Client: Which surface of the target does this antibody Fv cover? The target is a PsbP C-terminal domain-containing protein from Winogradskyella flava.

Target sequence: MNKLRTVLATIVLLIIVSCGESETQKTFSNDNYSIDYPGSWDFDDSGKFNTKFLIYSNAEILDGFRENINLTVQNLPVNTTLKQFEEATNQQLSQIPKSKIIKSNIIKRNGKDVFEIVWQGYVTNNDLKFKQHCYLEDNKAHIVTFTAKQDTYEKYEEKASEILNSFTLK

Starting Fv: VH: QVQLQQSGGGSVKPGGSLKLSCSASGFTFNKAFYSWVRQTPEKRLEWVASMYFGATLLYPDTVKGRFTISRDTVKNIVYLQMSSLRSEDTAMYYCVRDLKGLDYWGQGTTVTVSS VL: DVLLTQTPLSLPVSLGEQASISCRSSQSLLQGNENMNIEWYLQKPGQSPKLLIYKTSSRASGVPDRFSGSGSGTDFTLKISRVEAEDLGIYYCFQQGAFTATFGGGTKLEIK

Here is the predicted structure of the unmutated complex.
Amino acid sequence: MNKLRTVLATIVLLIIVSCGESETQKTFSNDNYSIDYPGSWDFDDSGKFNTKFLIYSNAEILDGFRENINLTVQNLPVNTTLKQFEEATNQQLSQIPKSKIIKSNIIKRNGKDVFEIVWQGYVTNNDLKFKQHCYLEDNKAHIVTFTAKQDTYEKYEEKASEILNSFTLK
Amino acid sequence: QVQLQQSGGGSVKPGGSLKLSCSASGFTFNKAFYSWVRQTPEKRLEWVASMYFGATLLYPDTVKGRFTISRDTVKNIVYLQMSSLRSEDTAMYYCVRDLKGLDYWGQGTTVTVSS
Amino acid sequence: DVLLTQTPLSLPVSLGEQASISCRSSQSLLQGNENMNIEWYLQKPGQSPKLLIYKTSSRASGVPDRFSGSGSGTDFTLKISRVEAEDLGIYYCFQQGAFTATFGGGTKLEIK
């Protein structure tokens, strides 16, 4: 390897590491739930699209789709099971153009059963990919959704999964 | 200081086209969302276009296929391209910033569609 | 599409009185999200509309605390505890769903 550059490369690496590690995590919390997200991402709880919150990626501001995580809460019929919810969800998604279910599972998180689904389709004139965690409790579904373009999903998937995995229904 | 300066209105015959412009300054252009809202002569407000997440374009059925919202991120301009105009499209058109609600409205641009 | 019906269409008041404006949504069934949010706008004569209330009850920056919003489900209300001359104009309610957005027909607040 060219060492020229050992001094310059070392200085650049230190600067890059320092800049990359200056990001802090933030927590949104209320009586019902909490979620952690990177401090460099934007948070909106103004009720836009009837969501409880929206978290937008700190992506290319000039021209990019902003990957996002949101929370919606749905009322469910009394005694709706997680399996029934999974079946209904899969049926709904089959009606979306170019839909493809990548993963559909019941997983455990903090001792609770959670419906996880990863799917993609053509939505609002975009090829999008979604990862959702659905928490059923008290005849409600708390649905945490990561949305990205299909071609950028993998770039954000690890960070988005950390955010989704931090969601706690109290 | 936030500004949304509008231009590009005017009179056209039915079936004609116009492109409205909205120049933004005083805030980070790419962090905001944008809508176009029109006000009819009867003073009704009607939403006609939105741009969210940089790429999500939404329209009511009344203008879908005829109106297109777009932006220029170098010049910080929001556009509304209108085609196949009808007399019912006669209105004052507002460019609107959408952050916590529609929190800043431009001065308005008049569009008149008549024979 | 969600229809928002405002009442009254015209509201004459004396300065210093309380005013109350209603907004009712046509959509009685939830579309998977029960928490419809209403925004309120005031258009003063010769001006563009300005945001007063978002998220049903949150006042926008610089809005006096004599304005309050409330409601849930299909019924929403804007109250002005003591009307001042600067409050005169047309009030609009607004909702934004996932795919469409709708304004109410407006309520003109005017002096008796």
């Amino acid at each position: 390897m060219n060492k020229l550059r050992t001094v310059l490369a070392t200085i650049v690496l230190l600067i890059i590491v320092s800049c990359g590690e200056s990001e802090t995590q933030k927590t949104f919390s209320n009586d019902n739930y909490s979620i952690d997200y990177p401090g460099s991402w934007d948070f909106d709880d103004s009720g836009k699209f009837n969501t409880k919150f929206l978290i937008y990626s700190n992506a290319e501001i000039l021209d990019g789709f902003r990957e996002n995580i949101n929370l919606t809460v749905q009322n469910l019929p009394v005694n709706t099971t997680l399996k029934q919810f999974e079946e209904a969800t899969n049926q709904q998604l089959s009606q979306i153009p170019k839909s493809k279910i990548i993963k559909s599972n019941i997983i455990k998180r903090n001792g609770k059963d959670v419906f996880e689904i990863v799917w993609q389709g053509y939505v609002t004139n975009n090829d999008l990919k979604f990862k959702q965690h659905c928490y059923l409790e008290d005849n409600k579904a708390h649905i945490v959704t990561f949305t990205a373009k299909q071609d950028t999903y993998e770039k954000y998937e690890e960070k988005a999964s950390e955010i989704l995995n931090s969601f706690t229904l109290k | 200081q936030v500004q949304l300066q509008q231009s590009g209105g005017g009179s056209v015959k039915p079936g004609g086209s116009l492109k409205l412009s909205c120049s933004a300054s005083g805030f980070t252009f790419n962090k905001a969302f944008y809508s176009w809202v029109r006000q009819t002569p009867e003073k009704r407000l009607e939403w006609v276009a939105s741009m969210y997440f940089g790429a999500t374009l939404l329209y009511p059925d009344t203008v879908k296929g005829r109106f297109t919202i777009s932006r220029d991120t170098v010049k910080n301009i929001v556009y509304l391209q209108m085609s196949s105009l009808r007399s019912e499209d006669t209105a004052m058109y507002y460019c609107v910033r959408d952050l916590k609600g529609l929190d800043y409205w431009g001065q308005g641009t008049t569009v008149t569609v008549s024979s | 599409d969600v229809l928002l019906t405002q009442t009254p269409l015209s509201l004459p008041v004396s300065l210093g009185e309380q005013a109350s404006i209603s907004c009712r949504s046509s959509q009685s069934l939830l579309q998977g999200n029960e928490n419809m949010n209403i925004e309120w706008y005031l258009q003063k004569p010769g001006q563009s509309p300005k945001l007063l209330i978002y998220k049903t009850s949150s006042r926008a920056s610089g809005v006096p605390d004599r304005f309050s919003g409330s409601g849930s489900g299909t019924d929403f209300t804007l109250k002005i505890s003591r009307v001042e001359a600067e409050d005169l104009g047309i009030y609009y309610c607004f909702q934004q769903g996932a795919f469409t957005a709708t304004f109410g027909g407006g309520t003109k607040l005017e002096i008796k």

Consultant: It covers mainly the stretch from Asp42 to Tyr56, which mixes charged and aromatic side chains, plus the loop around Phe65. All structures and outcomes here are computed, not measured. HC and LC mark the antibody's heavy and light chains, each numbered sequentially. Each round is compared with the parent sequence, the best design so far.

Client: Is HC p.Asn30Met good or bad for binding?

Consultant: Neither, as predicted. In CDR-H1, methionine rests against target Ile61 just as asparagine does. The greasier side chain finds no new partner, and Asn30 stays.

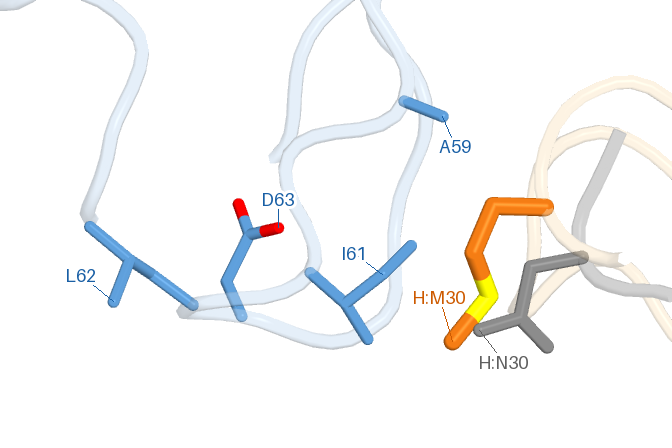
HC p.Asn30Met near target Ile61, with the old side chain gray, the new one orange and target residues blue. Here and below, any dashes link polar atoms that lie close in one sampled model; the text counts only contacts that most of the models share.

Client: Would you tag LC p.Gly97Glu better, worse or a tie?

Consultant: Better, in the prediction. This CDR-L3 glycine only grazes target Phe49 and Asn50, while glutamate reaches far enough to hydrogen-bond with Asn50, which may explain the gain. Glu97 joins the parent sequence.

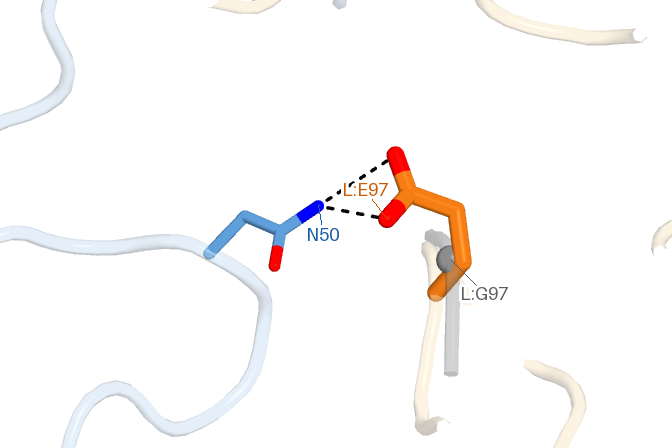
LC p.Gly97Glu beside target Asn50.

Client: Does LC p.Tyr54Asn rate positive, negative or null for affinity?

Consultant: Negative, most likely. The framework tyrosine lies against target Ser46, which the smaller asparagine hardly reaches. LC Gln96 also loses contact with target Phe49. Tyr54 stays.

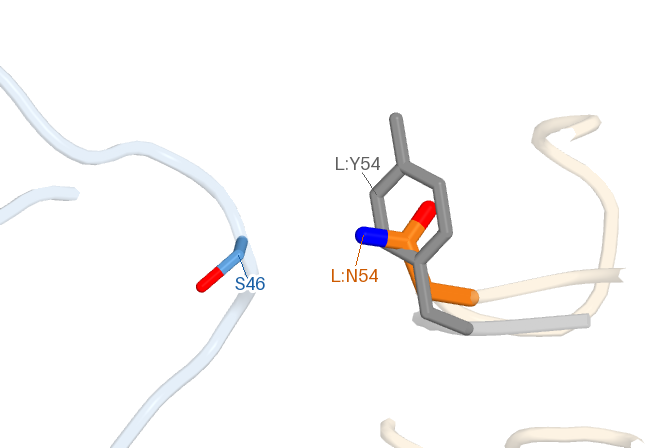
LC p.Tyr54Asn beside target Ser46.

Client: Is LC p.Glu34Trp good or bad?

Consultant: Bad for predicted binding, by a large margin. This CDR-L1 glutamate forms salt bridges with target Lys52 and Lys140 and touches Val73. Tryptophan gives those up to lean on target Asn75, and several contacts elsewhere go too. The lysines apparently need an acidic partner, so Glu34 stays.

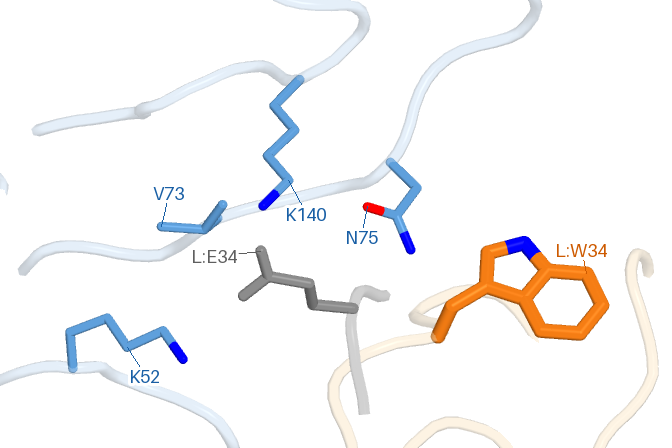
LC p.Glu34Trp among target Lys52, Val73, Asn75 and Lys140.

Client: Which tag does LC p.Tyr54Glu get?

Consultant: Far worse, as modelled. Like asparagine, glutamate scarcely meets target Ser46, so both results suggest that the ring's bulk matters. Its charge may add a penalty near target Asp45, and LC Asn37 loses a backbone hydrogen bond to target Asn50. We keep tyrosine.

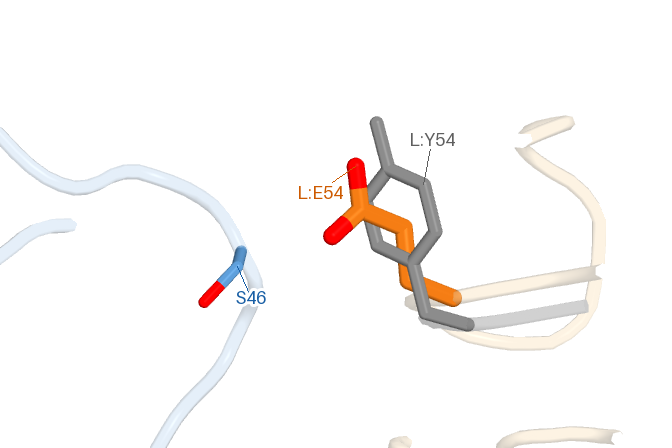
LC p.Tyr54Glu next to target Ser46.

Client: How does HC p.Gly101Gln rate?

Consultant: Negative, the prediction says. This CDR-H3 glycine brushes target Lys48, whereas glutamine brushes Ser46. New contacts appear, including a hydrogen bond from LC Gln96 to Lys48, but that lysine loses its contact with HC Phe33 and its hydrogen bond to the HC Leu99 backbone. Added bulk seems to disturb its seat, so Gly101 stays.

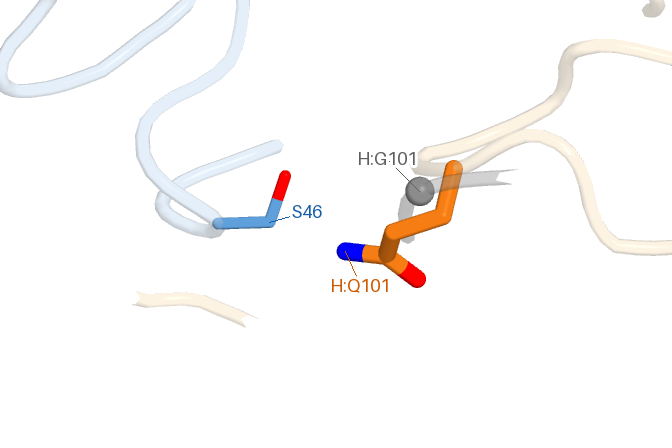
HC p.Gly101Gln near target Ser46.

Client: Good or bad for binding: HC p.Lys100Leu?

Consultant: Predicted bad. Either side chain at this CDR-H3 position touches target Ser46, but leucine removes a positive charge that probably suits the nearby Asp44 and Asp45. LC Glu97 also loses its hydrogen bond to target Asn50. Lys100 stays.

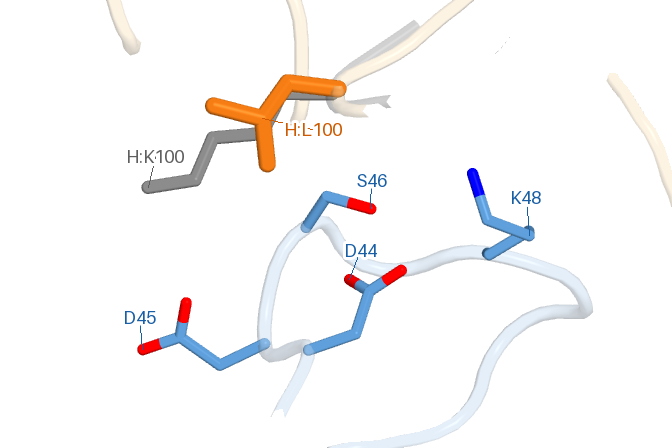
HC p.Lys100Leu with target Asp44, Asp45, Ser46 and Lys48.

Client: Better, worse or a tie for LC p.Lys55Arg?

Consultant: Computed to be worse. In CDR-L2, arginine keeps lysine's hydrogen bond to the target Asp45 backbone and its contact with Ser46, then adds a salt bridge to Asp45 and a contact with Gly47. Those contacts don't explain the decline. Lys55 stays.

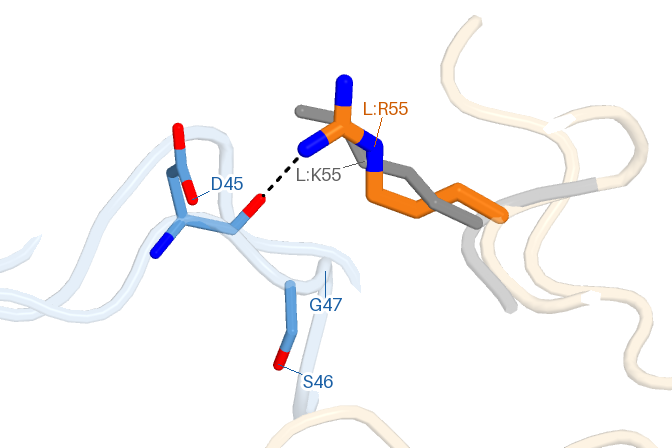
LC p.Lys55Arg alongside target Asp45, Ser46 and Gly47.

Client: Positive, negative or null for HC p.Asp98Gly?

Consultant: Most likely negative. The CDR-H3 aspartate forms a salt bridge with target Lys48, and glycine presumably leaves that charge poorly compensated. The hydrogen bond between LC Glu97 and target Asn50 also disappears. We retain Asp98.

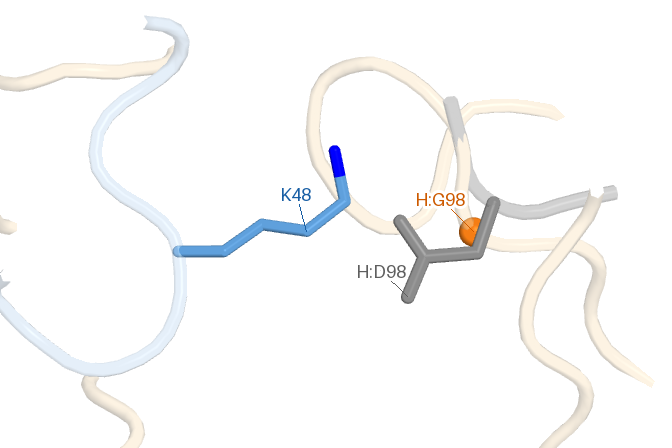
HC p.Asp98Gly facing target Lys48.

Client: Is HC p.Thr56Ile good or bad?

Consultant: Good for predicted binding. In CDR-H2, threonine only skims target Phe65, while isoleucine settles against Phe65 and Thr124. A larger nonpolar side chain plausibly covers this patch better. Hydrogen bonds also shift: the HC Lys31 backbone gains one to target Arg66, and LC Glu97 loses its bond to target Asn50. Ile56 enters the parent sequence.

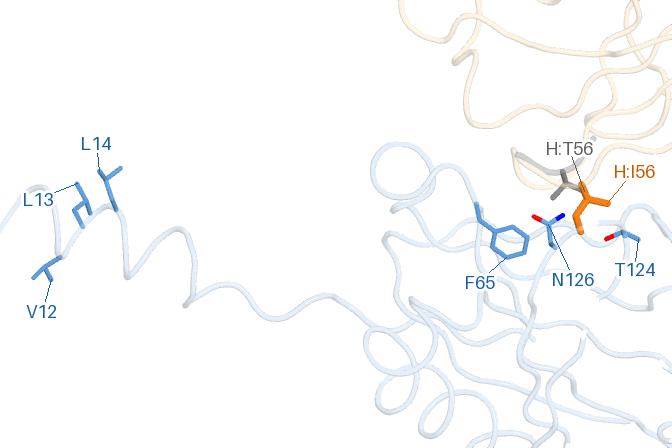
HC p.Thr56Ile with target Phe65, Thr124 and Asn126.

Client: How would you tag HC p.Ala55Glu?

Consultant: Better, as modelled. This CDR-H2 alanine offers only a backbone hydrogen bond to target Asn126. Glutamate keeps it, lies along target Gly64 and Phe65, hydrogen-bonds to the Phe65 backbone and forms a salt bridge with Lys149. HC Arg71 also gains a hydrogen bond to the target Gly64 backbone. Both reach and charge appear useful, and Glu55 is carried forward.

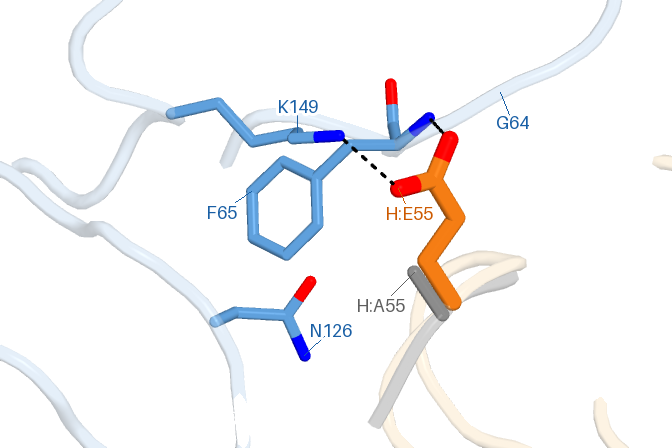
HC p.Ala55Glu among target Gly64, Phe65, Asn126 and Lys149.

Client: What rating does HC p.Gly54Pro get for affinity?

Consultant: Strongly negative, in the prediction. Both residues make only glancing contact with target Gly64, but the neighbours suffer. HC Phe53 loses contact with target Phe49, and both it and HC Lys31 lose backbone hydrogen bonds to target Arg66. Proline's rigid ring probably forbids a CDR-H2 shape that glycine allows. Gly54 stays.

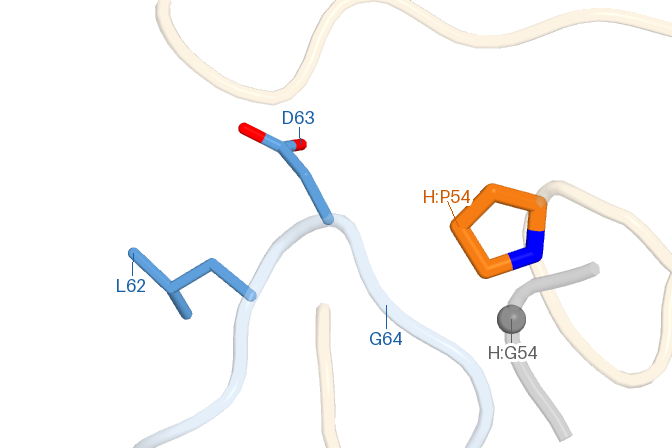
HC p.Gly54Pro near target Leu62, Asp63 and Gly64.

Client: Is LC p.Phe99Leu good or bad for binding?

Consultant: Predicted to be neither. Leucine meets target Thr124 as the CDR-L3 phenylalanine does, so an aromatic ring seems unnecessary. The parent sequence keeps Phe99.

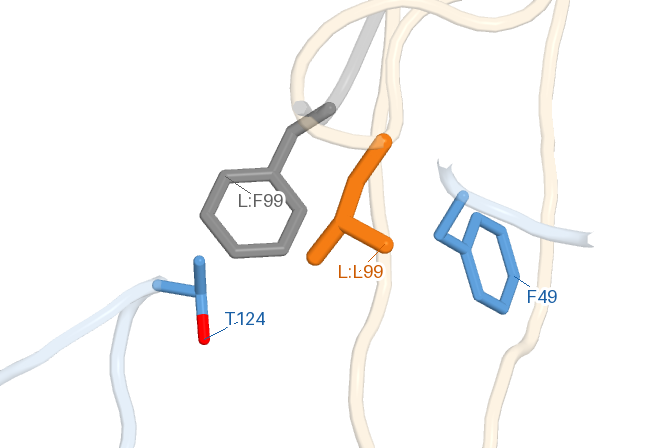
LC p.Phe99Leu with target Phe49 and Thr124.

Client: Which tag fits LC p.Asn35Pro?

Consultant: A computed tie. This CDR-L1 asparagine lightly touches target Asn50 and Lys52, and proline only Asn50. LC Leu30 and Asn37 each shed a contact at no clear cost, so this spot seems to tolerate proline. Asn35 stays.

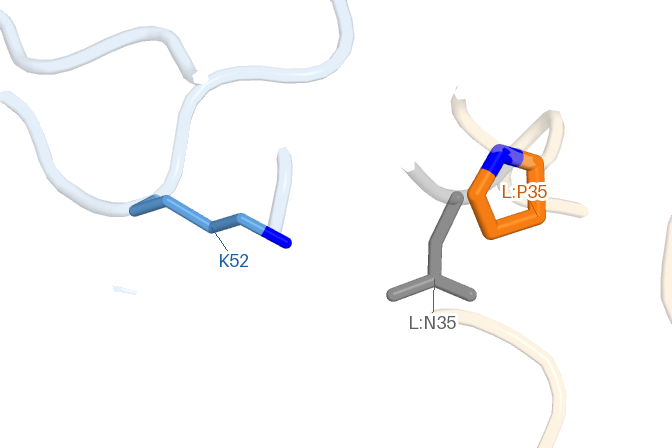
LC p.Asn35Pro near target Lys52.

Client: And how do you rate HC p.Tyr52Phe?

Consultant: Null, most likely. Either ring at this CDR-H2 position sits against target Phe49, suggesting that the hydroxyl adds little. Tyr52 stays.

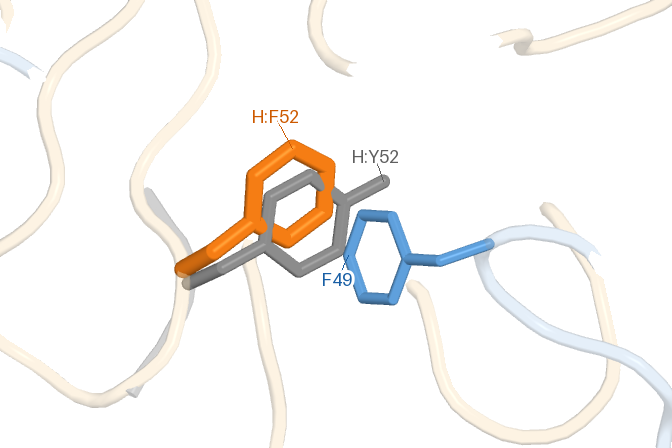
HC p.Tyr52Phe beside target Phe49.

Client: Which design comes out best overall?

Consultant: The one carrying HC p.Thr56Ile + HC p.Ala55Glu + LC p.Gly97Glu. Its predicted binding is far better than the starting design's, and its interface is modelled with confidence. The Glu97 hydrogen bond is absent from this model, though, so that substitution's lasting role is unclear.

Final Fv: VH: QVQLQQSGGGSVKPGGSLKLSCSASGFTFNKAFYSWVRQTPEKRLEWVASMYFGEILLYPDTVKGRFTISRDTVKNIVYLQMSSLRSEDTAMYYCVRDLKGLDYWGQGTTVTVSS VL: DVLLTQTPLSLPVSLGEQASISCRSSQSLLQGNENMNIEWYLQKPGQSPKLLIYKTSSRASGVPDRFSGSGSGTDFTLKISRVEAEDLGIYYCFQQEAFTATFGGGTKLEIK

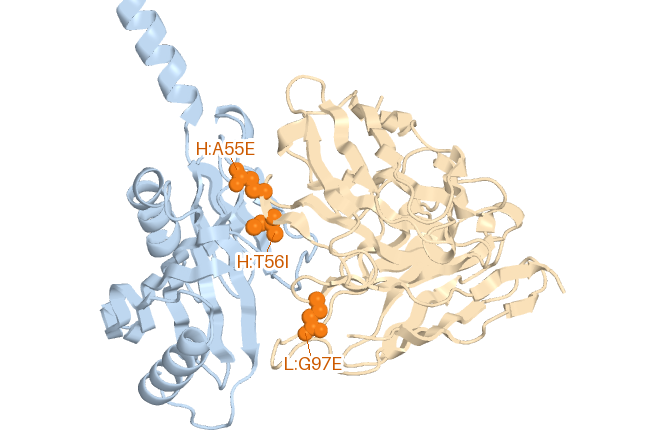
The whole final complex, with the target pale blue, the binder pale orange and side chains that differ from the start as orange spheres.

Client: So what does this target want from a binder?

Consultant: The predictions favor acidic side chains facing its lysines: LC Glu34 for Lys52 and Lys140, HC Asp98 for Lys48, and HC Glu55 for Lys149. Near target Asp45 and Ser46, they favor lysines at HC 100 and LC 55, with tyrosine's bulk at LC 54.

They also favor nonpolar cover, with HC Ile56 on target Phe65 and Thr124, and either tyrosine or phenylalanine at HC 52 against target Phe49. HC Phe33 and Phe53 meet the target's aromatic residues too, though neither is varied here. HC 30, LC 35 and LC 99 tolerate the substitutions tried, without gain.

The predictions argue against removing those charges, shrinking LC Tyr54, or replacing the HC glycines with proline at 54 or glutamine at 101. Arginine at LC 55 is also disfavored, despite its extra contacts.